# Antibody substitutions against a peptide synthase

A tyrosine on a helix marks this site on a peptide synthase from Pseudomonadota, with aspartates, a glycine-rich loop and a phenylalanine–arginine pair nearby. The binder is an antibody Fv. All structures and binding effects described here are computed, not measured.

Target sequence: MKDKIKKIYSEELNYPALSEQDDFYDVGGHSLIMTKIRKRFISELNLNVPIDSLFRYLTVESLYNHIK

Starting design: VH: QVQLQQSGAELMKPGASVKISCKATGYTNNYYPMAWVKQRPGHGLEWIGEISLLNRNTNYNEKFKGKATFTADTSSNTAYMQLSSLTSEDSAVYYCARKNDYTGAMKYWGQGTTLTVSS VL: DIQMTQTTSSLSASLGDRVTISCRASQDVSDRLNWYQQKPDGTVKLLIYYADILASGVPSRFSGSGSGTDYSLTISNLEQEDIATYFCQQYYSSPDTFGGGTKLEIK

Predicted structure:
Amino acid sequence: MKDKIKKIYSEELNYPALSEQDDFYDVGGHSLIMTKIRKRFISELNLNVPIDSLFRYLTVESLYNHIK
Amino acid sequence: QVQLQQSGAELMKPGASVKISCKATGYTNNYYPMAWVKQRPGHGLEWIGEISLLNRNTNYNEKFKGKATFTADTSSNTAYMQLSSLTSEDSAVYYCARKNDYTGAMKYWGQGTTLTVSS
Amino acid sequence: DIQMTQTTSSLSASLGDRVTISCRASQDVSDRLNWYQQKPDGTVKLLIYYADILASGVPSRFSGSGSGTDYSLTISNLEQEDIATYFCQQYYSSPDTFGGGTKLEIK
């Protein structure tokens, strides 16, 4: 699960070196990219995370810890 | 990393106008609003307003309408604030700050530009 | 406009202490509240957003709490580098407004 989430983030950010501790906004993220990430969570992972949670938990690690 | 570099200190006479620049480098794009903040000794921080780099829409604090004018050059990731009809009350440090486009938090701040208006 | 009040303008504490800085809004701001640190050289840093979420890279000795109109920033195990002025800011309603600041000194 965590590795699949990280993969989606790294692809949409176009940042292959993304770590689980990188802040989404520090590495070029913005709300449009987050919307695309959320769509992929639903379609590829069957994972329906509220949009506000994605903007609260800005690292892959913190988001995963919230939803697991 | 994202950095905001502001133009240098200004010494101005009353009645003049000044234009302060704020250039963003690092992971930059047009989706982040640029906010402007005034700090006078003893008066704390005042939000002047913000400009969207995406569409150049502005939102001014009513207190600063007619005083401040925001523009932006999206090709150079540079925002500008012009202050007109300067008075001694305009003497302050002015910051630009990049707003999170969802939470409104300002994680990245410029170094500040000191404006001194001397009669 | 929503007024943000930090009633303590200056605070003195010792290294290793725990301090709490208060911020009160003139109306409910629904956790749309941020905390900033301004160092003596003028450098500003985001500490807390959404009232209680620690910004990345900020030491865990900083924490935020509160809801509605009453919010607090807590600093545990004070260090020399924590000498600064601390501001709250609401972004619930335009215009954004800041508290008057609380200056922290280490005695």

Binder residues carry HC (heavy chain) or LC (light chain), and all others belong to the target. Numbering is sequential along each chain.

## HC Tyr31 to Phe

What happens when this CDR-H1 ring loses its hydroxyl?

Prediction: The variant underperforms the starting design in silico. The tyrosine rests against His30 and Leu32, but the variant has no reliable pose to explain the loss.

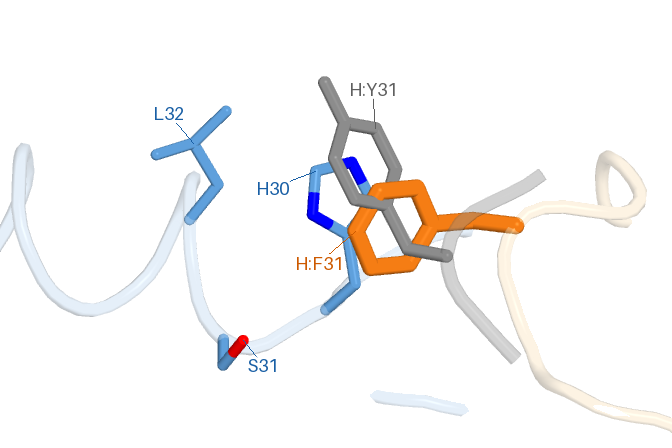
HC Tyr31 (gray) to Phe (orange), with target His30, Ser31 and Leu32 (blue). Here and below, any dashes link polar atoms that lie close in one sampled model; some don't hold up in repeat predictions, and the text doesn't count them.

## HC Tyr31 to Leu

How does leucine fare there?

Prediction: Predicted binding is far weaker. The complex cannot be modelled confidently, though His30 and Leu32 may prefer a flat ring to a branched chain.

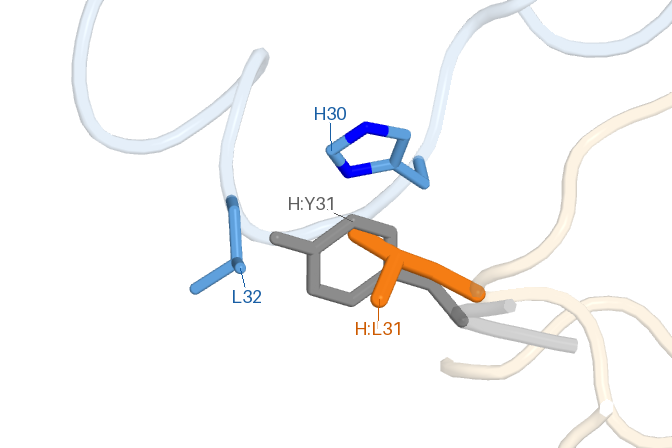
HC Tyr31 to Leu, with His30 and Leu32.

## HC Leu53 to Met

What does a more flexible side chain do in CDR-H2?

Prediction: Predicted affinity is higher, and this variant becomes the working design. Neither residue consistently touches the target, so contacts do not explain the gain.

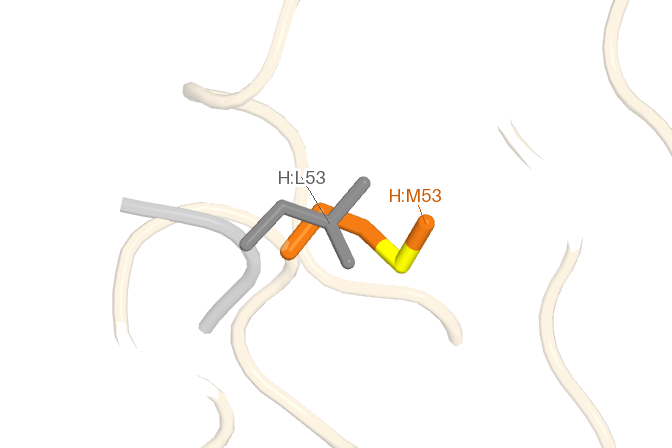
HC Leu53 to Met, with no target residue close enough to show.

## HC Tyr102 to Arg

Does a positive charge suit this CDR-H3 position?

Prediction: The substitution is predicted to destabilize the complex. Arginine stays against Phe55 and replaces a hydrogen bond to Asp52 with a salt bridge, but neighboring HC Asp101 stops packing against Tyr25. The charge pair may not repay that disturbance.

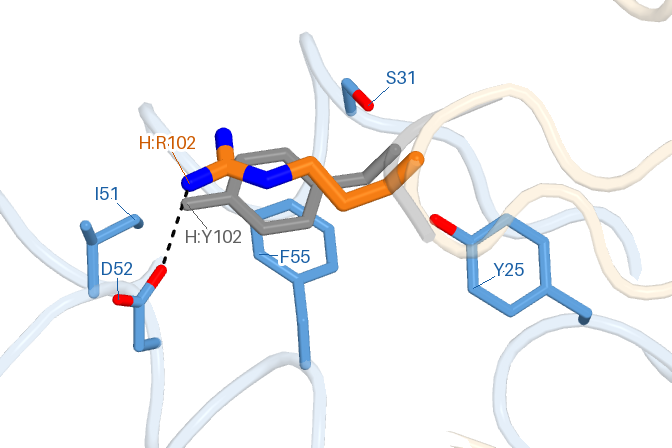
HC Tyr102 to Arg, with Tyr25, Asp52 and Phe55.

## LC Tyr50 to Gly

What if this CDR-L2 side chain is removed?

Prediction: Predicted binding is about the same, and tyrosine stays. Packing against Arg56 mostly disappears, perhaps offset by a new salt bridge from LC Asp52 to Arg56 and added HC Tyr32 contacts with Gly28 and Gly29.

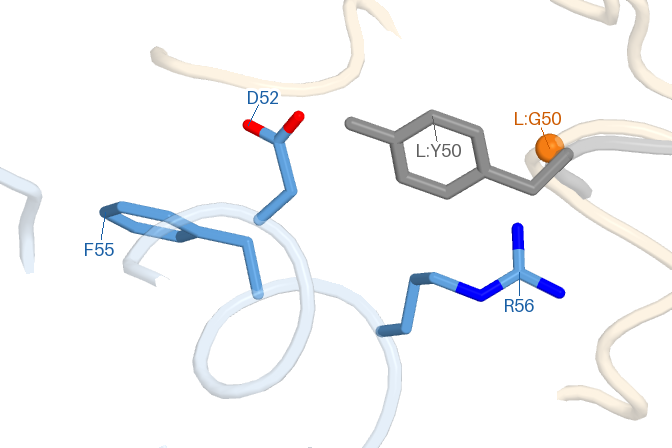
LC Tyr50 to Gly, with Asp52, Phe55 and Arg56.

## HC Tyr108 to Pro

How does proline fare at the end of CDR-H3?

Prediction: Predicted affinity is far lower, with no dependable pose. Proline cannot reproduce the tyrosine's hydrogen bond to Asp26 and may also distort the loop.

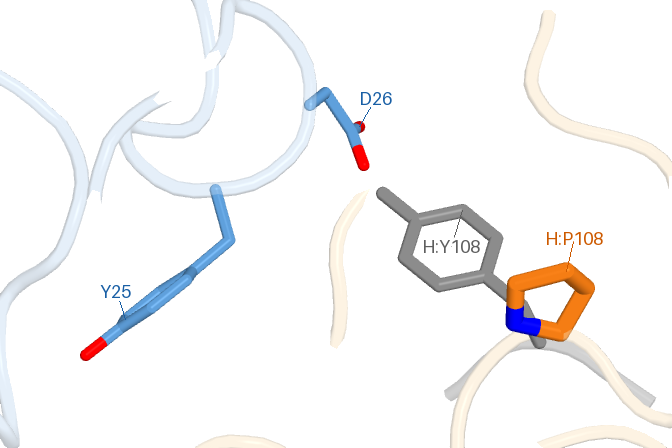
HC Tyr108 to Pro, with Tyr25 and Asp26.

## HC Asp101 to Glu

What does lengthening this CDR-H3 acid do?

Prediction: It is predicted to destabilize the complex greatly. Aspartate hydrogen-bonds to Tyr25 and to the side chain and backbone of Ser31, while lying against His30. The variant's placement is uncertain, but this snug arrangement probably cannot accommodate an extra methylene.

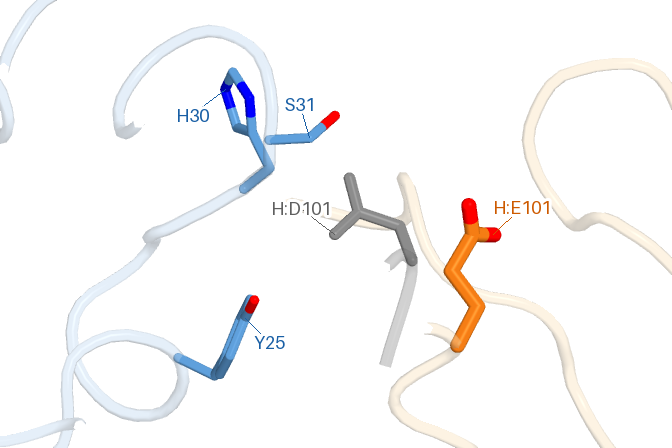
HC Asp101 to Glu, with Tyr25, His30 and Ser31.

## HC Tyr27 to Asp, HC Tyr32 to Phe, HC Asn100 to Ala, LC Tyr50 to Trp

How do these CDR-H1, CDR-H3 and CDR-L2 substitutions combine?

Prediction: Together they underperform by a wide margin in silico. HC Asp27 only grazes Asp26, Val27 and Gly28, where tyrosine packs, and may repel Asp26. HC positions 32 and 100 lose hydrogen bonds to the Gly29 backbone and Tyr25, respectively, while LC Trp50 adds contact with Asp52 and Phe55. No single substitution can be blamed.

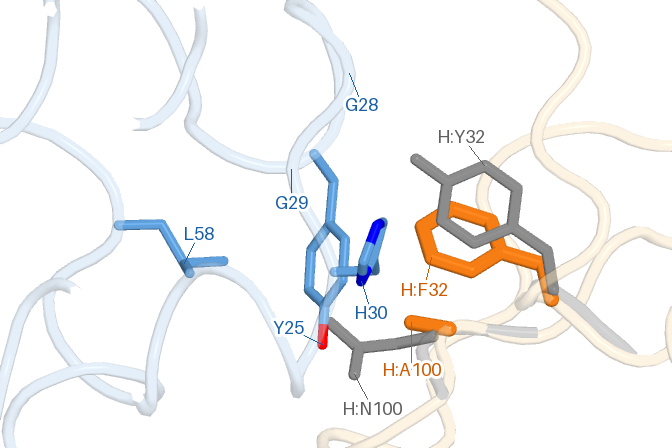
HC Tyr32 to Phe and HC Asn100 to Ala, with Tyr25, Gly29 and His30.

## LC Ser56 to Tyr

Does a large ring suit this CDR-L2 position?

Prediction: Predicted binding is weaker. Serine's hydrogen bond to Asp23 gives way to packing against Gln21, apparently a poor exchange.

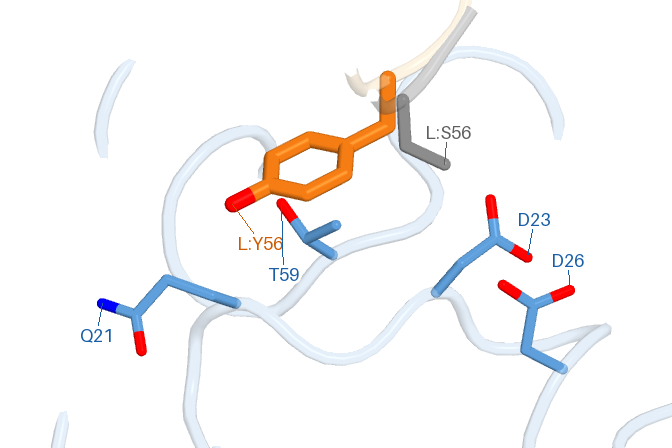
LC Ser56 to Tyr, with Gln21, Asp23 and Thr59.

## HC Asn30 to Leu, HC Arg56 to Gly, HC Asn100 to Tyr, LC Val29 to Ile

What follows from altering all the heavy-chain CDRs and CDR-L1?

Prediction: The combination has lower predicted affinity. Of these positions, only HC 100 steadily touches the target, keeping its packing against Tyr25 but losing its hydrogen bond. HC Arg98 and HC Asp101 also lose hydrogen bonds to that residue. This may explain the loss, though no substitution is isolated.

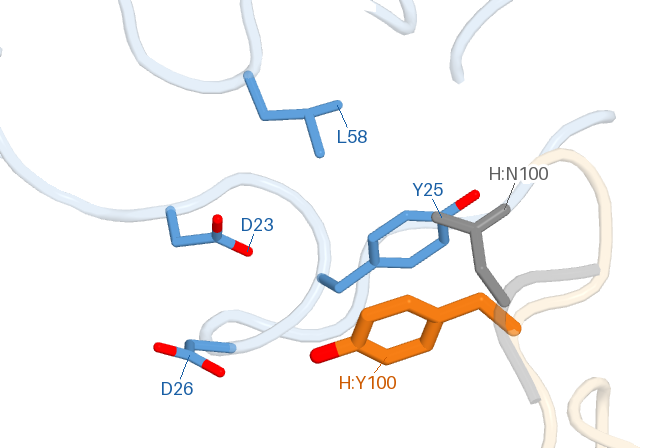
HC Asn100 to Tyr, with Asp23, Tyr25, Asp26 and Leu58.

## HC Tyr27 to Phe

What does removing this CDR-H1 hydroxyl do?

Prediction: Phenylalanine underperforms in silico. Tyrosine lies across Asp26, Val27 and Gly28, whereas its replacement makes no lasting contact, and HC Arg98 loses its bond to the Tyr25 backbone. The hydroxyl may help position the ring.

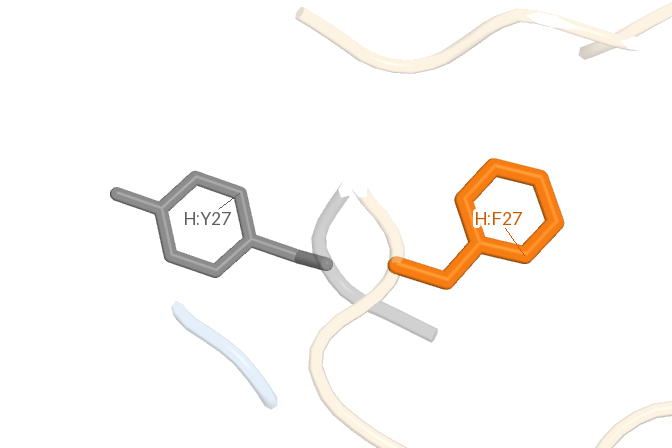
HC Tyr27 to Phe, with the old binder overlaid on the new pose and no target residue near enough to draw.

## HC Tyr108 to Thr

How does a shorter hydroxyl-bearing residue fare in this CDR-H3 position?

Prediction: Predicted binding is much weaker, and no trustworthy pose emerges. As with proline, the likely problem is losing tyrosine's bulk and its reach to Asp26.

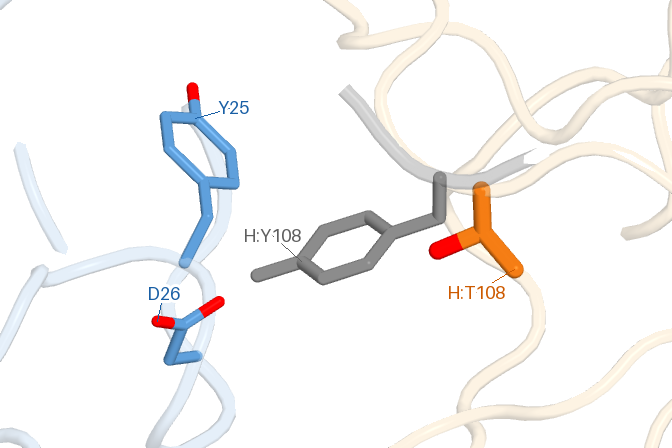
HC Tyr108 to Thr, with Tyr25 and Asp26.

## LC Ser56 to Val

Does a small nonpolar residue suit this CDR-L2 position?

Prediction: Valine is predicted to stabilize the complex and joins the working design. It trades the hydrogen bond to Asp23 for packing against the same residue. A compact side chain seems to fit where tyrosine reaches over to Gln21.

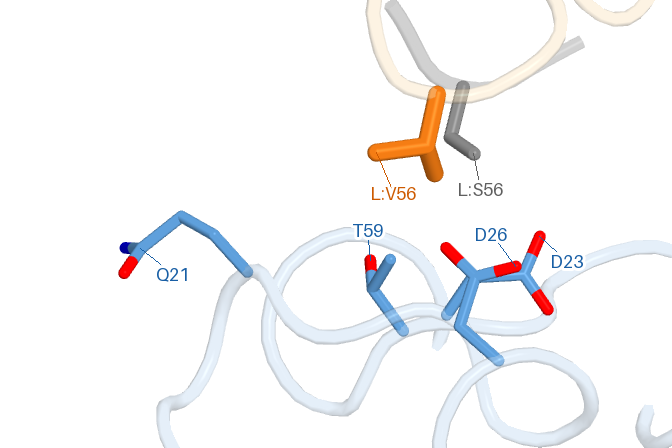
LC Ser56 to Val, with Gln21, Asp23 and Thr59.

## LC Tyr50 to Trp

What does this larger CDR-L2 ring do on its own?

Prediction: Predicted binding is stronger, and tryptophan is kept. Tyrosine packs only against Arg56, while the indole also covers Asp52 and Phe55, probably burying more surface. The earlier combination containing it likely suffers from its other substitutions.

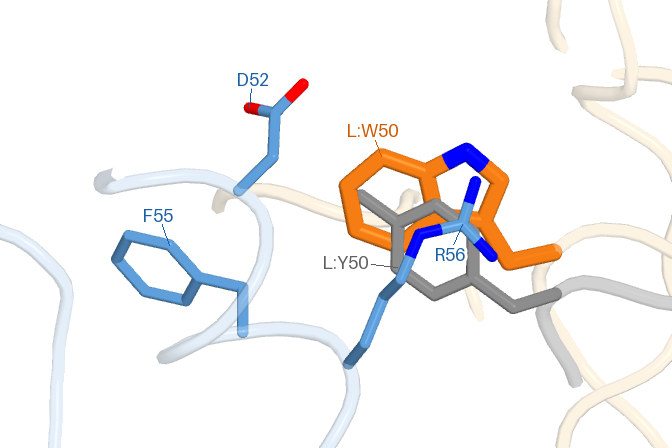
LC Tyr50 to Trp, with Asp52, Phe55 and Arg56.

## HC Tyr27 to Val, HC Asn100 to Phe, HC Tyr102 to Phe, LC Tyr49 to Ser

How do these CDR-H1, CDR-H3 and framework substitutions combine?

Prediction: Predicted affinity is much lower. They remove the ring lying against Asp26 and Val27, along with groups that hydrogen-bond to Tyr25, Asp52 and the Arg56 backbone. The new pose is unreliable, and the effects cannot be separated.

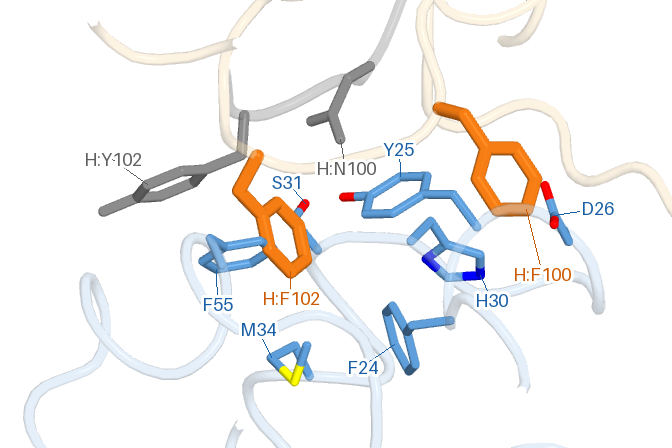
HC Tyr102 to Phe and HC Asn100 to Phe, overlaid on the earlier pose, with Tyr25, Ser31 and Phe55.

## HC Tyr31 to Phe, HC Asn100 to Leu, HC Thr103 to Ile, LC Ile53 to Ala

What comes of less polar heavy-chain loops and a smaller CDR-L2 residue?

Prediction: The variant outperforms the working design in silico and replaces it. HC Ile103 packs against Tyr25 and Phe55, where threonine only brushes Phe55. HC Leu100 stays against Tyr25 without asparagine's hydrogen bond, HC Phe31 retains His30 and Leu32, and LC Ala53 largely gives up Arg56 and Tyr57. Nonpolar cover for Tyr25 may help, but credit belongs to the set, especially as HC Phe31 alone underperforms in the starting design.

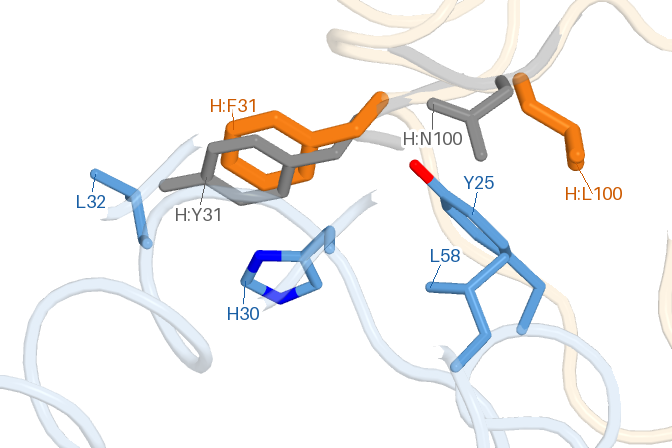
HC Tyr31 to Phe and HC Asn100 to Leu, with Tyr25, His30 and Leu32.

## LC Tyr49 to Gln

Does an amide suit this framework position?

Prediction: Glutamine is predicted to destabilize the complex severely. Tyrosine hydrogen-bonds to the backbone of Phe55 and Arg56 and leans on Leu58, while glutamine scarcely reaches the target. The HC Lys107 salt bridge to Asp26 also disappears, suggesting that the ring steadies the wider interface.

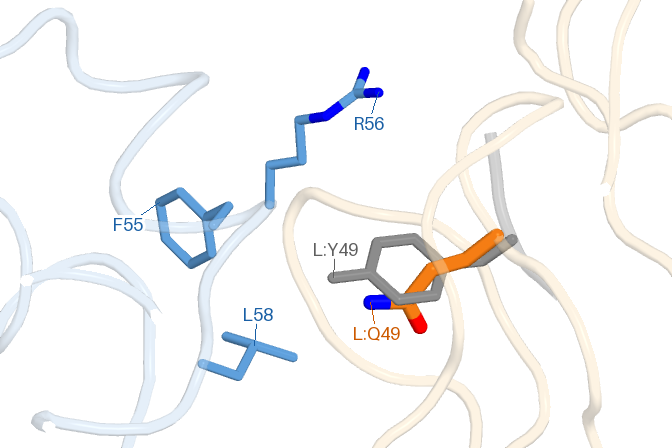
LC Tyr49 to Gln, with Phe55, Arg56 and Leu58.

## HC Leu100 to Val

What does shortening this CDR-H3 side chain do?

Prediction: Predicted affinity is essentially unchanged, so leucine stays. Both residues pack against Tyr25, suggesting some latitude in size. HC Lys107 exchanges its Asp26 salt bridge for contact with Tyr25.

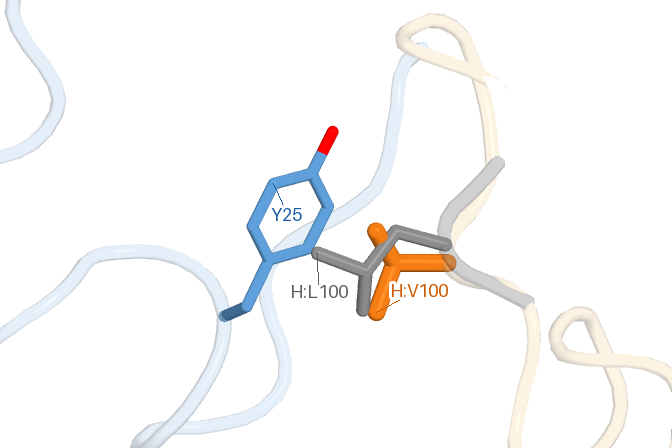
HC Leu100 to Val, with Tyr25.

## The resulting design

The best design carries HC Phe31, HC Met53, HC Leu100, HC Ile103, LC Trp50, LC Ala53 and LC Val56. Its predicted binding is far stronger than the starting design's, and its interface is modelled with confidence.

Final design: VH: QVQLQQSGAELMKPGASVKISCKATGYTNNFYPMAWVKQRPGHGLEWIGEISMLNRNTNYNEKFKGKATFTADTSSNTAYMQLSSLTSEDSAVYYCARKLDYIGAMKYWGQGTTLTVSS VL: DIQMTQTTSSLSASLGDRVTISCRASQDVSDRLNWYQQKPDGTVKLLIYWADALAVGVPSRFSGSGSGTDYSLTISNLEQEDIATYFCQQYYSSPDTFGGGTKLEIK

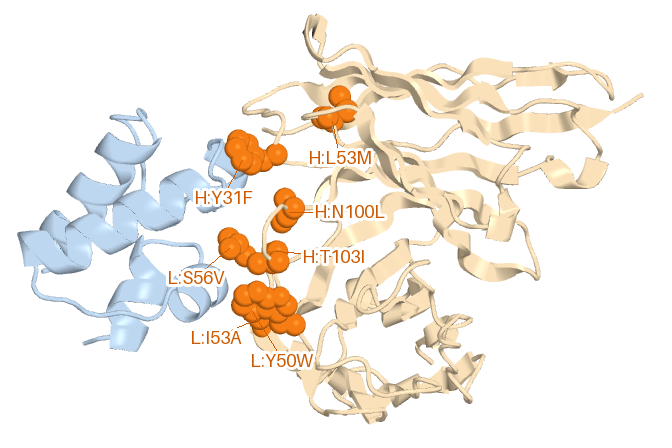
The final complex, with the target pale blue, the binder pale orange and substituted side chains as orange spheres.

## What does this target want from a binder?

In CDR-H3, the predictions favor a short acid, HC Asp101, bonded to Ser31, with HC Tyr102 reaching Asp52 and HC Tyr108 reaching Asp26. Nonpolar side chains at HC 100 and HC 103 suit Tyr25, though their advantage appears only in combination. In CDR-H1, the preference is for tyrosine at HC 27 and an aromatic ring at HC 31 against His30 and Leu32.

On the light chain, the predictions favor LC Tyr49 bonded to the target backbone, a broad ring at LC 50 over Asp52, Phe55 and Arg56, and a compact nonpolar residue at LC 56.

They argue against lengthening HC Asp101, placing arginine at HC 102 or a bulky ring at LC 56, and above all removing the rings at HC 31, HC 108 and LC 49.